# Substitutions in a minibinder against a Cytophagales outer membrane protein

The target is an outer membrane protein beta-barrel domain-containing protein from Cytophagales, possibly just one domain of it.

Target sequence: MKKLIFSLLLSAAGLASVQAQSNTLLVYGTVNYTTTKVDGTTGNTFSLSPGVGYQWNDNWTGGLNFSVGNAKTGLDKTSSFSVGPFIRYTQPLAGVFAIYGQLNTNYLSGKVANVNYNGFGATLFPAIGVNLKNSFALNFSFGSINFSSQKFDGSSSNATTFGIAFGSGASFGISKNFGLGK

Starting binder sequence: SPEDDAADEALRQLIISLLEQFAAAPGDEEKRGIISFILPLLFLKHSIRELKKTGDVEGAATIFIELMFGFRRFQQGDMEALDELRRTLRR

Structure prediction before any mutation:
């Protein structure tokens, strides 16, 4: 069963016109800006999430992901930073399309209402890539599974969160792969 | 091509599996969550179909992008996005 599935996936990968992806440096980034208004209170969220990785074949990429963000709701402010490794499995599809899953594992730090925190998080998410000319691509994530465990300064215990984000966690991004030769 | 047929079948099977999970889900929140995974995959399948029918790579990519942005607007409560999704899918 498993070998048959891998054979089918490898055969499909041979049709994707993204052959320049093997042995490449991946650089990507996403920007998210969201405004909400609840009962006359405006909330704003901004994040910038770059990443860099090495794609050693058509299916696997590994590297580092980063995120910086802030949010304000009324007088409440947050800031956030994360960094950590990622691993991505890509299944090329027909033409310029691909689907992938990515796992990020991150150190987390930030501030909520002037209280600092730090901790660990993990995020697993699916995405669809649309390959453009010159190894540029658009990336559309849709959902995620999230875990975090973080300690606020002055607390004796961690705040632990596990959840699934549907749709509202979607992000749009741009990426480019750079050839590294042999 | 055989490779394209295999990829199409894998995507179809994934969508069927998600539809089975949708039918088995006990509540509306779970169902809405699962549909939010299903719709991007259906938009992808539609866009690949348009690519194969027309050979127009830029056109197919544009259709997919429009569907994804329309879906995000719909999820955020913009009900006019639903009409735009229908028009895009009918192209």

All structures and binding outcomes here are computed predictions, and none has been measured experimentally.

## 1. D4->E

D4->E has a neutral influence on predicted binding. In the binder's first helix, aspartate and the longer glutamate both only graze target A94. Elsewhere, binder R72 gains hydrogen bonds to the backbone of target Y33 and A170, without evident benefit. The starting design remains the parent sequence.

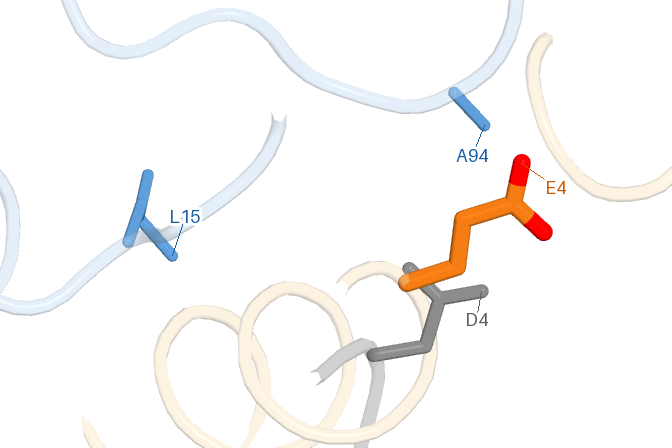
D4->E near target L15 and A94, with the old side chain gray, the new one orange and target residues blue. Throughout, dashed lines are the polar contacts of just the one model drawn; only those that persist from model to model count as bonds in the text.

## 2. E3->K

The E3->K substitution is neutral with respect to predicted affinity. Neither side chain at this helix 1 position keeps a steady contact with the target, which probably explains why reversing the charge matters so little. The parent sequence stays.

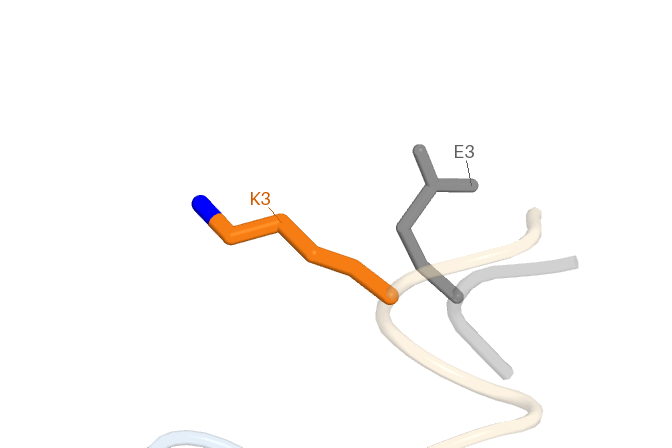
E3->K, with the old binder overlaid on the new pose and no target residue near enough to draw.

## 3. G33->S

The G33->S variant brings no predicted gain or loss. On helix 2, glycine just brushes target F166, whereas serine rests against it. A small polar side chain presumably has little to offer an aromatic ring, and it is not carried forward.

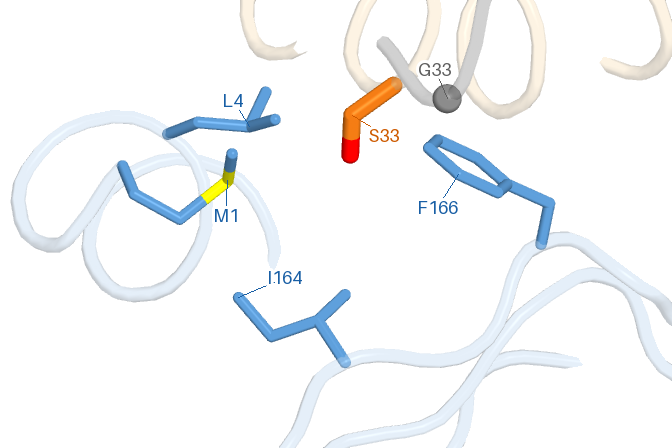
G33->S beside target M1, L4, I164 and F166.

## 4. Q75->T

With Q75->T, predicted affinity stays about where it was. Threonine on helix 3 settles against target G167, a loop residue that glutamine only skims. Binder S36 also meets target F166, and binder R72 hydrogen-bonds to the target backbone at A170. Added contacts do not guarantee a better design, and the parent sequence stands.

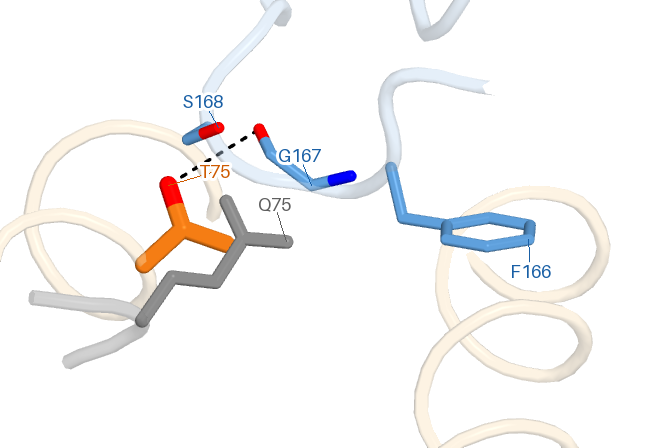
Q75->T beside target F166, G167 and S168.

## 5. I48->F

Following I48->F, the binder is expected to bind less tightly. Isoleucine on helix 2 lies against target L93 and F97. Phenylalanine keeps these and reaches target A94, but the pose shifts and binder A60 loses target F97. The ring may be too bulky for this hydrophobic patch, so I48 stays.

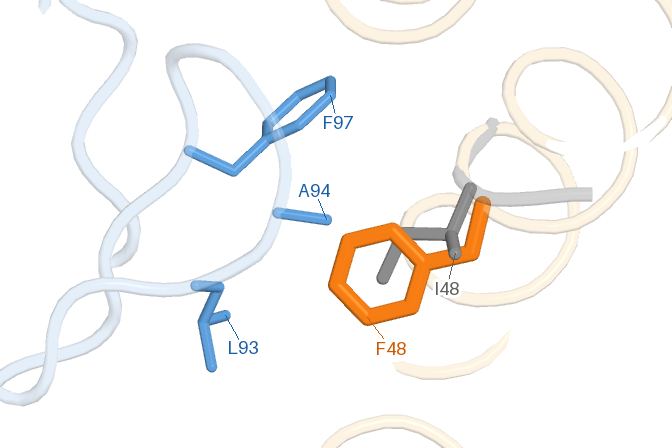
I48->F near target L93, A94 and F97, with the old binder overlaid on the new pose.

## 6. R72->Y

R72->Y favors predicted binding. Arginine on helix 3 makes only glancing contact with target A170. Tyrosine packs against target F140, A170 and S171 and hydrogen-bonds to the backbone of target S141 and S171. Binder Q76 also gains contact with target T34 and a hydrogen bond to the backbone of target T35.

Tyrosine likely suits this spot because its ring covers nonpolar surface while it can still bond to exposed backbone. This candidate becomes the parent sequence.

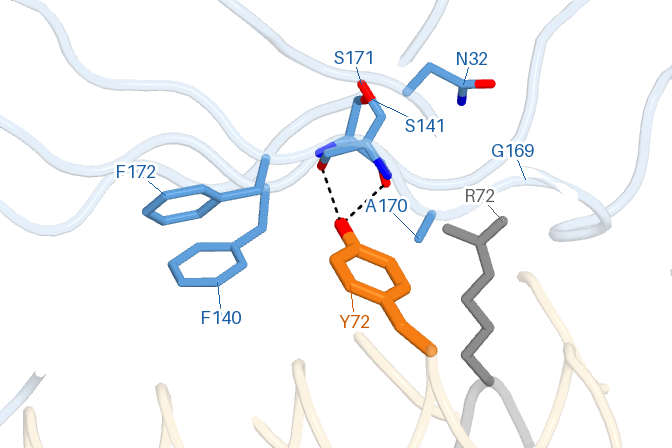
R72->Y among target N32, F140, S141, G169, A170, S171 and F172.

## 7. Q75->F

The Q75->F substitution leaves predicted affinity essentially unchanged. In the new parent sequence, glutamine already lies against target G167, and phenylalanine does the same. This glycine-rich loop seems to offer a ring no extra purchase. Binder Q76 gains a hydrogen bond to the backbone of target Y33, but the candidate is not adopted.

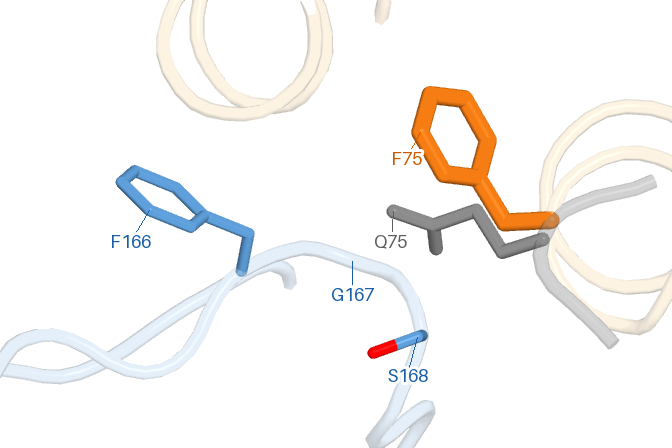
Q75->F beside target F166, G167 and S168.

## 8. P40->A

The P40->A variant is predicted to bind far worse and is dropped. Alanine touches target F142 just as proline does, but its neighbors on helix 2 suffer: binder F37 loses target G143 and F166, and binder L41 loses target F142. New contacts from binder I48 and M68 do not compensate.

Proline often bends a helix, and here it may set the shape that presents F37 and L41 to the target's loops.

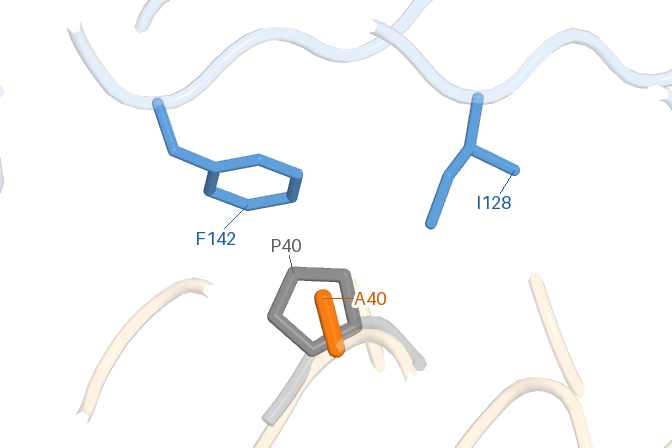
P40->A near target I128 and F142, with the old binder overlaid on the new pose.

## 9. E58->F

With E58->F, predicted affinity falls. Glutamate on helix 3 rests against target L15, outside the main site, while phenylalanine finds no steady partner. Losing that contact may matter, as may leaving a hydrophobic ring with no target surface to cover. The parent sequence keeps E58.

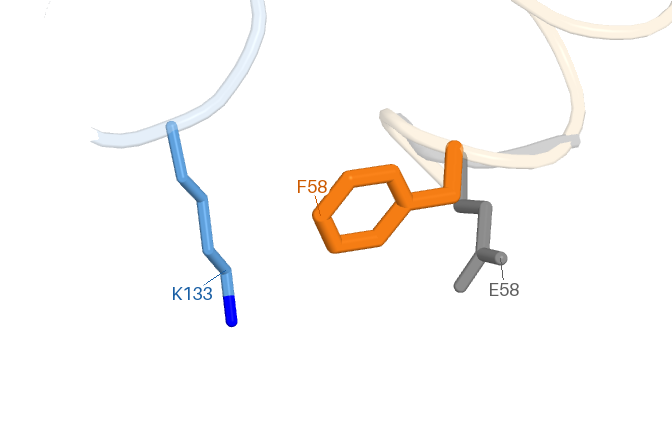
E58->F near target K133, with the old binder overlaid on the new pose.

## 10. V57->D

Following V57->D, the binder is expected to bind more tightly. Both residues sit on helix 3 against target V96, in a loop, and binder L51 now packs against target F97.

A charge beside valine is not an obvious improvement, and the contacts explain it only partly. Aspartate often stabilizes the beginning of a helix, so it may help position the binder's own structure. D57 joins Y72 in the parent sequence.

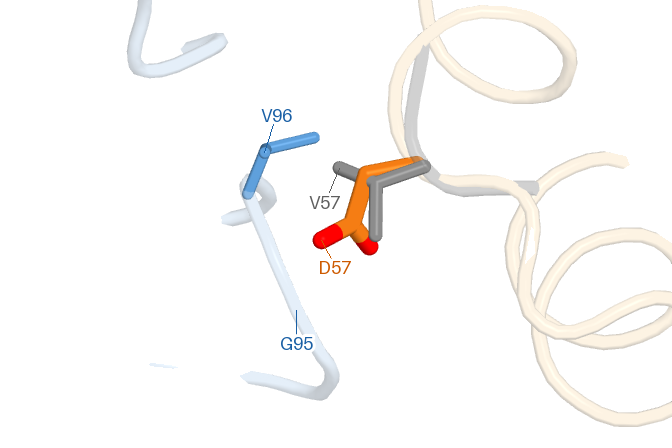
V57->D near target G95 and V96, with the old binder overlaid on the new pose.

## 11. Q75->T

Q75->T, now on the updated parent sequence, again has a neutral influence on predicted binding. Glutamine's packing against target G167 gives way to a hydrogen bond from threonine to the backbone of target G169. The exchange appears roughly even, and Q75 is retained.

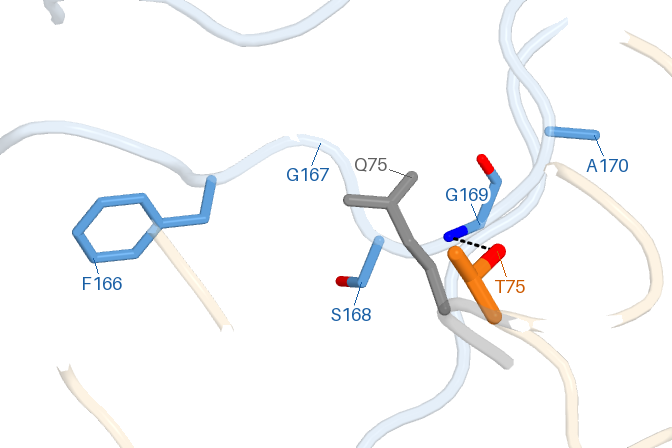
Q75->T beside target F166, G167, S168, G169 and A170.

## 12. A60->L

The A60->L substitution reduces predicted affinity. Alanine on helix 3 fits against target F97, yet the larger leucine hardly reaches that ring, although binder L44 gains target I99. A methyl group may be all that fits where helices 2 and 3 close around F97. Alanine stays.

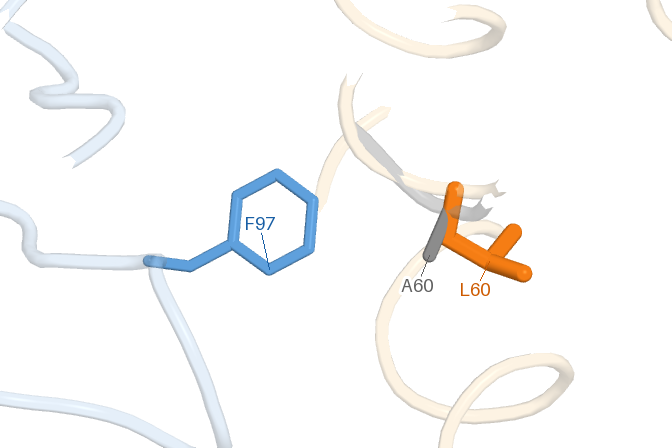
A60->L near target F97, with the old binder overlaid on the new pose.

## 13. F37->I

The F37->I variant shows no clear predicted gain or loss. Phenylalanine on helix 2 contacts target P126, F142 and F166. Isoleucine gives up P126, and binder S36 loses target F166, but position 37 still meets both target rings. Hydrophobic contact seems to matter more here than aromaticity. The parent sequence is unchanged.

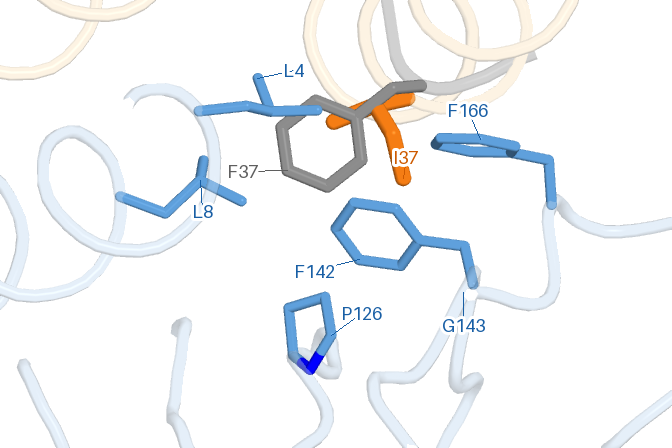
F37->I among target L4, L8, P126, F142, G143 and F166.

## 14. R90->Y

With R90->Y, predicted affinity rises. Neither residue, on helix 4, contacts the target steadily, so any effect is presumably indirect. Binder F37 gains a backbone-to-backbone hydrogen bond with target F166, and binder Y72 reaches target F172. Meanwhile, Y72 loses its bond to target S141, and binder S36 and Q75 stop packing against target F166 and G167, respectively.

The contacts do not show how this distant change acts. Y90 is carried forward with D57 and Y72.

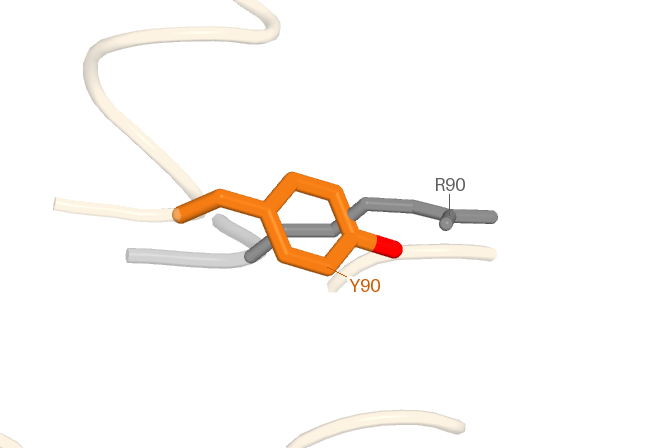
R90->Y, with no target residue near enough to draw.

## 15. Y72->V

Following Y72->V, the binder is expected to bind less tightly. Tyrosine spans target F140, A170, S171 and F172 and bonds to the S171 backbone, whereas valine reaches only A170. Binder F37 also loses its backbone bond with target F166. Taken with the earlier arginine, this suggests that neither length nor hydrophobicity alone is enough here. Tyrosine stays.

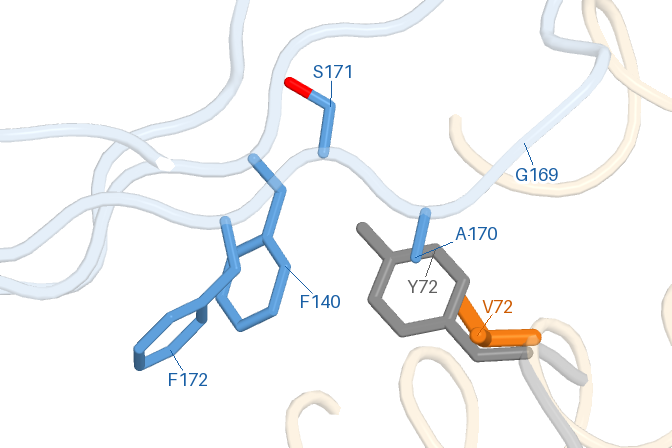
Y72->V among target F140, G169, A170, S171 and F172.

## 16. L41->W

L41->W has little influence on predicted binding. On helix 2, tryptophan keeps leucine's contact with target F142 and adds target I99. Binder F37 gains target G143 but loses its backbone bond with target F166. There appears to be room for the ring, with gains and losses perhaps cancelling, and L41 remains.

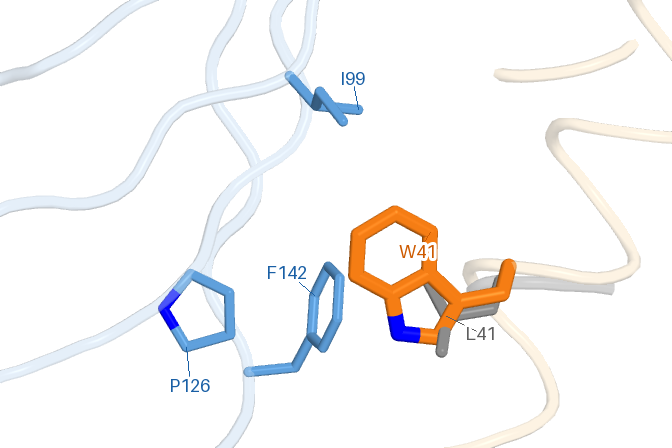
L41->W beside target I99, P126 and F142.

## 17. A61->K

The A61->K substitution lowers predicted affinity. Alanine on helix 3 lightly touches target V96, F97 and V130, and lysine presses against both valines. Despite some gains elsewhere, binder L51 loses target A94 and F97, and binder F37 loses its backbone bond with target F166. A long, charged side chain probably disturbs this nonpolar patch, so A61 is kept.

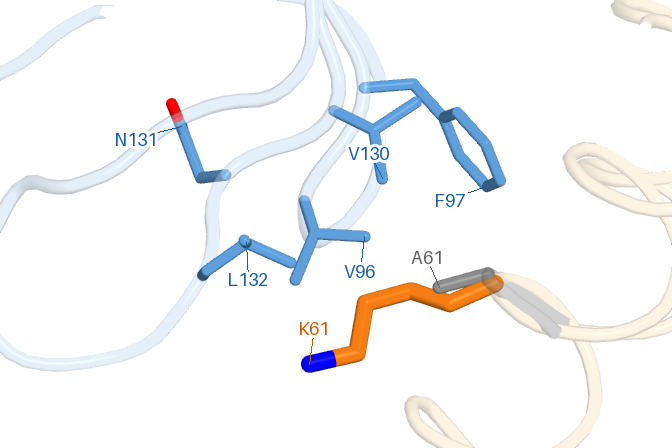
A61->K among target V96, F97, V130, N131 and L132.

## 18. Q75->H

The Q75->H variant is predicted to bind worse and is set aside. In this parent sequence, glutamine hydrogen-bonds to the backbone of target G169, while histidine instead rests against target G167. Binder Y72 loses target F172, and binder F37 loses its backbone bond with target F166.

Ring size alone is an unlikely cause, since phenylalanine was tolerated in an earlier parent sequence. The cost may lie in disturbing contacts that this one has since gained.

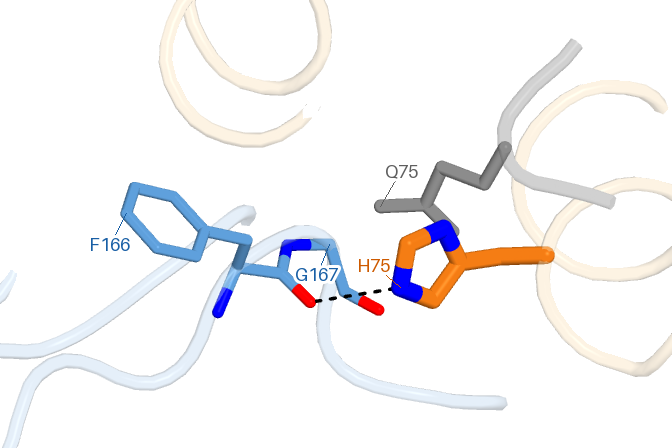
Q75->H near target F166 and G167, with the old binder overlaid on the new pose.

## What the target wants from a binder

The best design is candidate 14, carrying V57->D/R72->Y/R90->Y. It is predicted to bind far better than the starting design, with a confidently modelled interface.

Final binder sequence: SPEDDAADEALRQLIISLLEQFAAAPGDEEKRGIISFILPLLFLKHSIRELKKTGDDEGAATIFIELMFGFYRFQQGDMEALDELRRTLYR

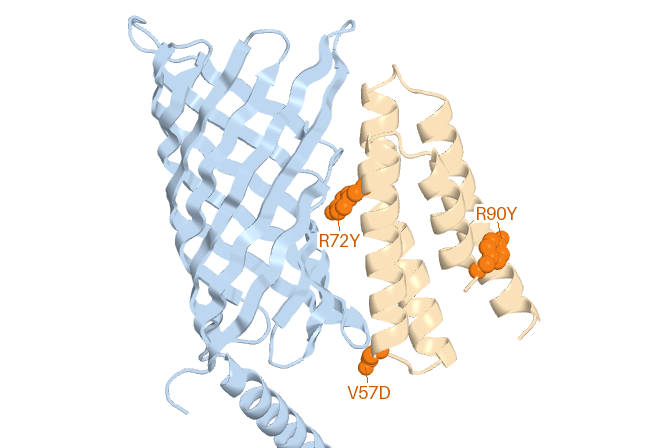
The final complex, with the target pale blue, the binder pale orange and side chains that differ from the start as orange spheres.

The predictions favor a broad hydrophobic face on binder helices 2 and 3. Binder L44, I48, L51 and A60 gather around target F97, while binder F64, I65, M68 and F69 cover a strand surface that includes target I128, V130, L138, F140 and F172. Most of these positions are never varied, so their importance is inferred from contacts. Binder I34, F37, P40 and L41 engage the target's loop residues F142 and F166. Proline at 40 is strongly preferred to alanine, while isoleucine at 37 and tryptophan at 41 are tolerated.

Beside this face, the predictions favor side chains that can bond to the target's backbone: tyrosine at binder position 72, combining ring packing with a bond to target S171, and glutamine at 75, reaching target G169, though threonine does about as well in earlier parent sequences. They also favor aspartate at binder position 57 and tyrosine at 90, for reasons that may be indirect.

The predictions disfavor extra bulk near target F97, as with phenylalanine at binder position 48, leucine at 60 or lysine at 61. Phenylalanine at 58, valine at 72 and histidine at 75 are also best avoided. Across these candidates, a larger side chain or an added contact often gains nothing, particularly when neighboring residues lose contacts of their own.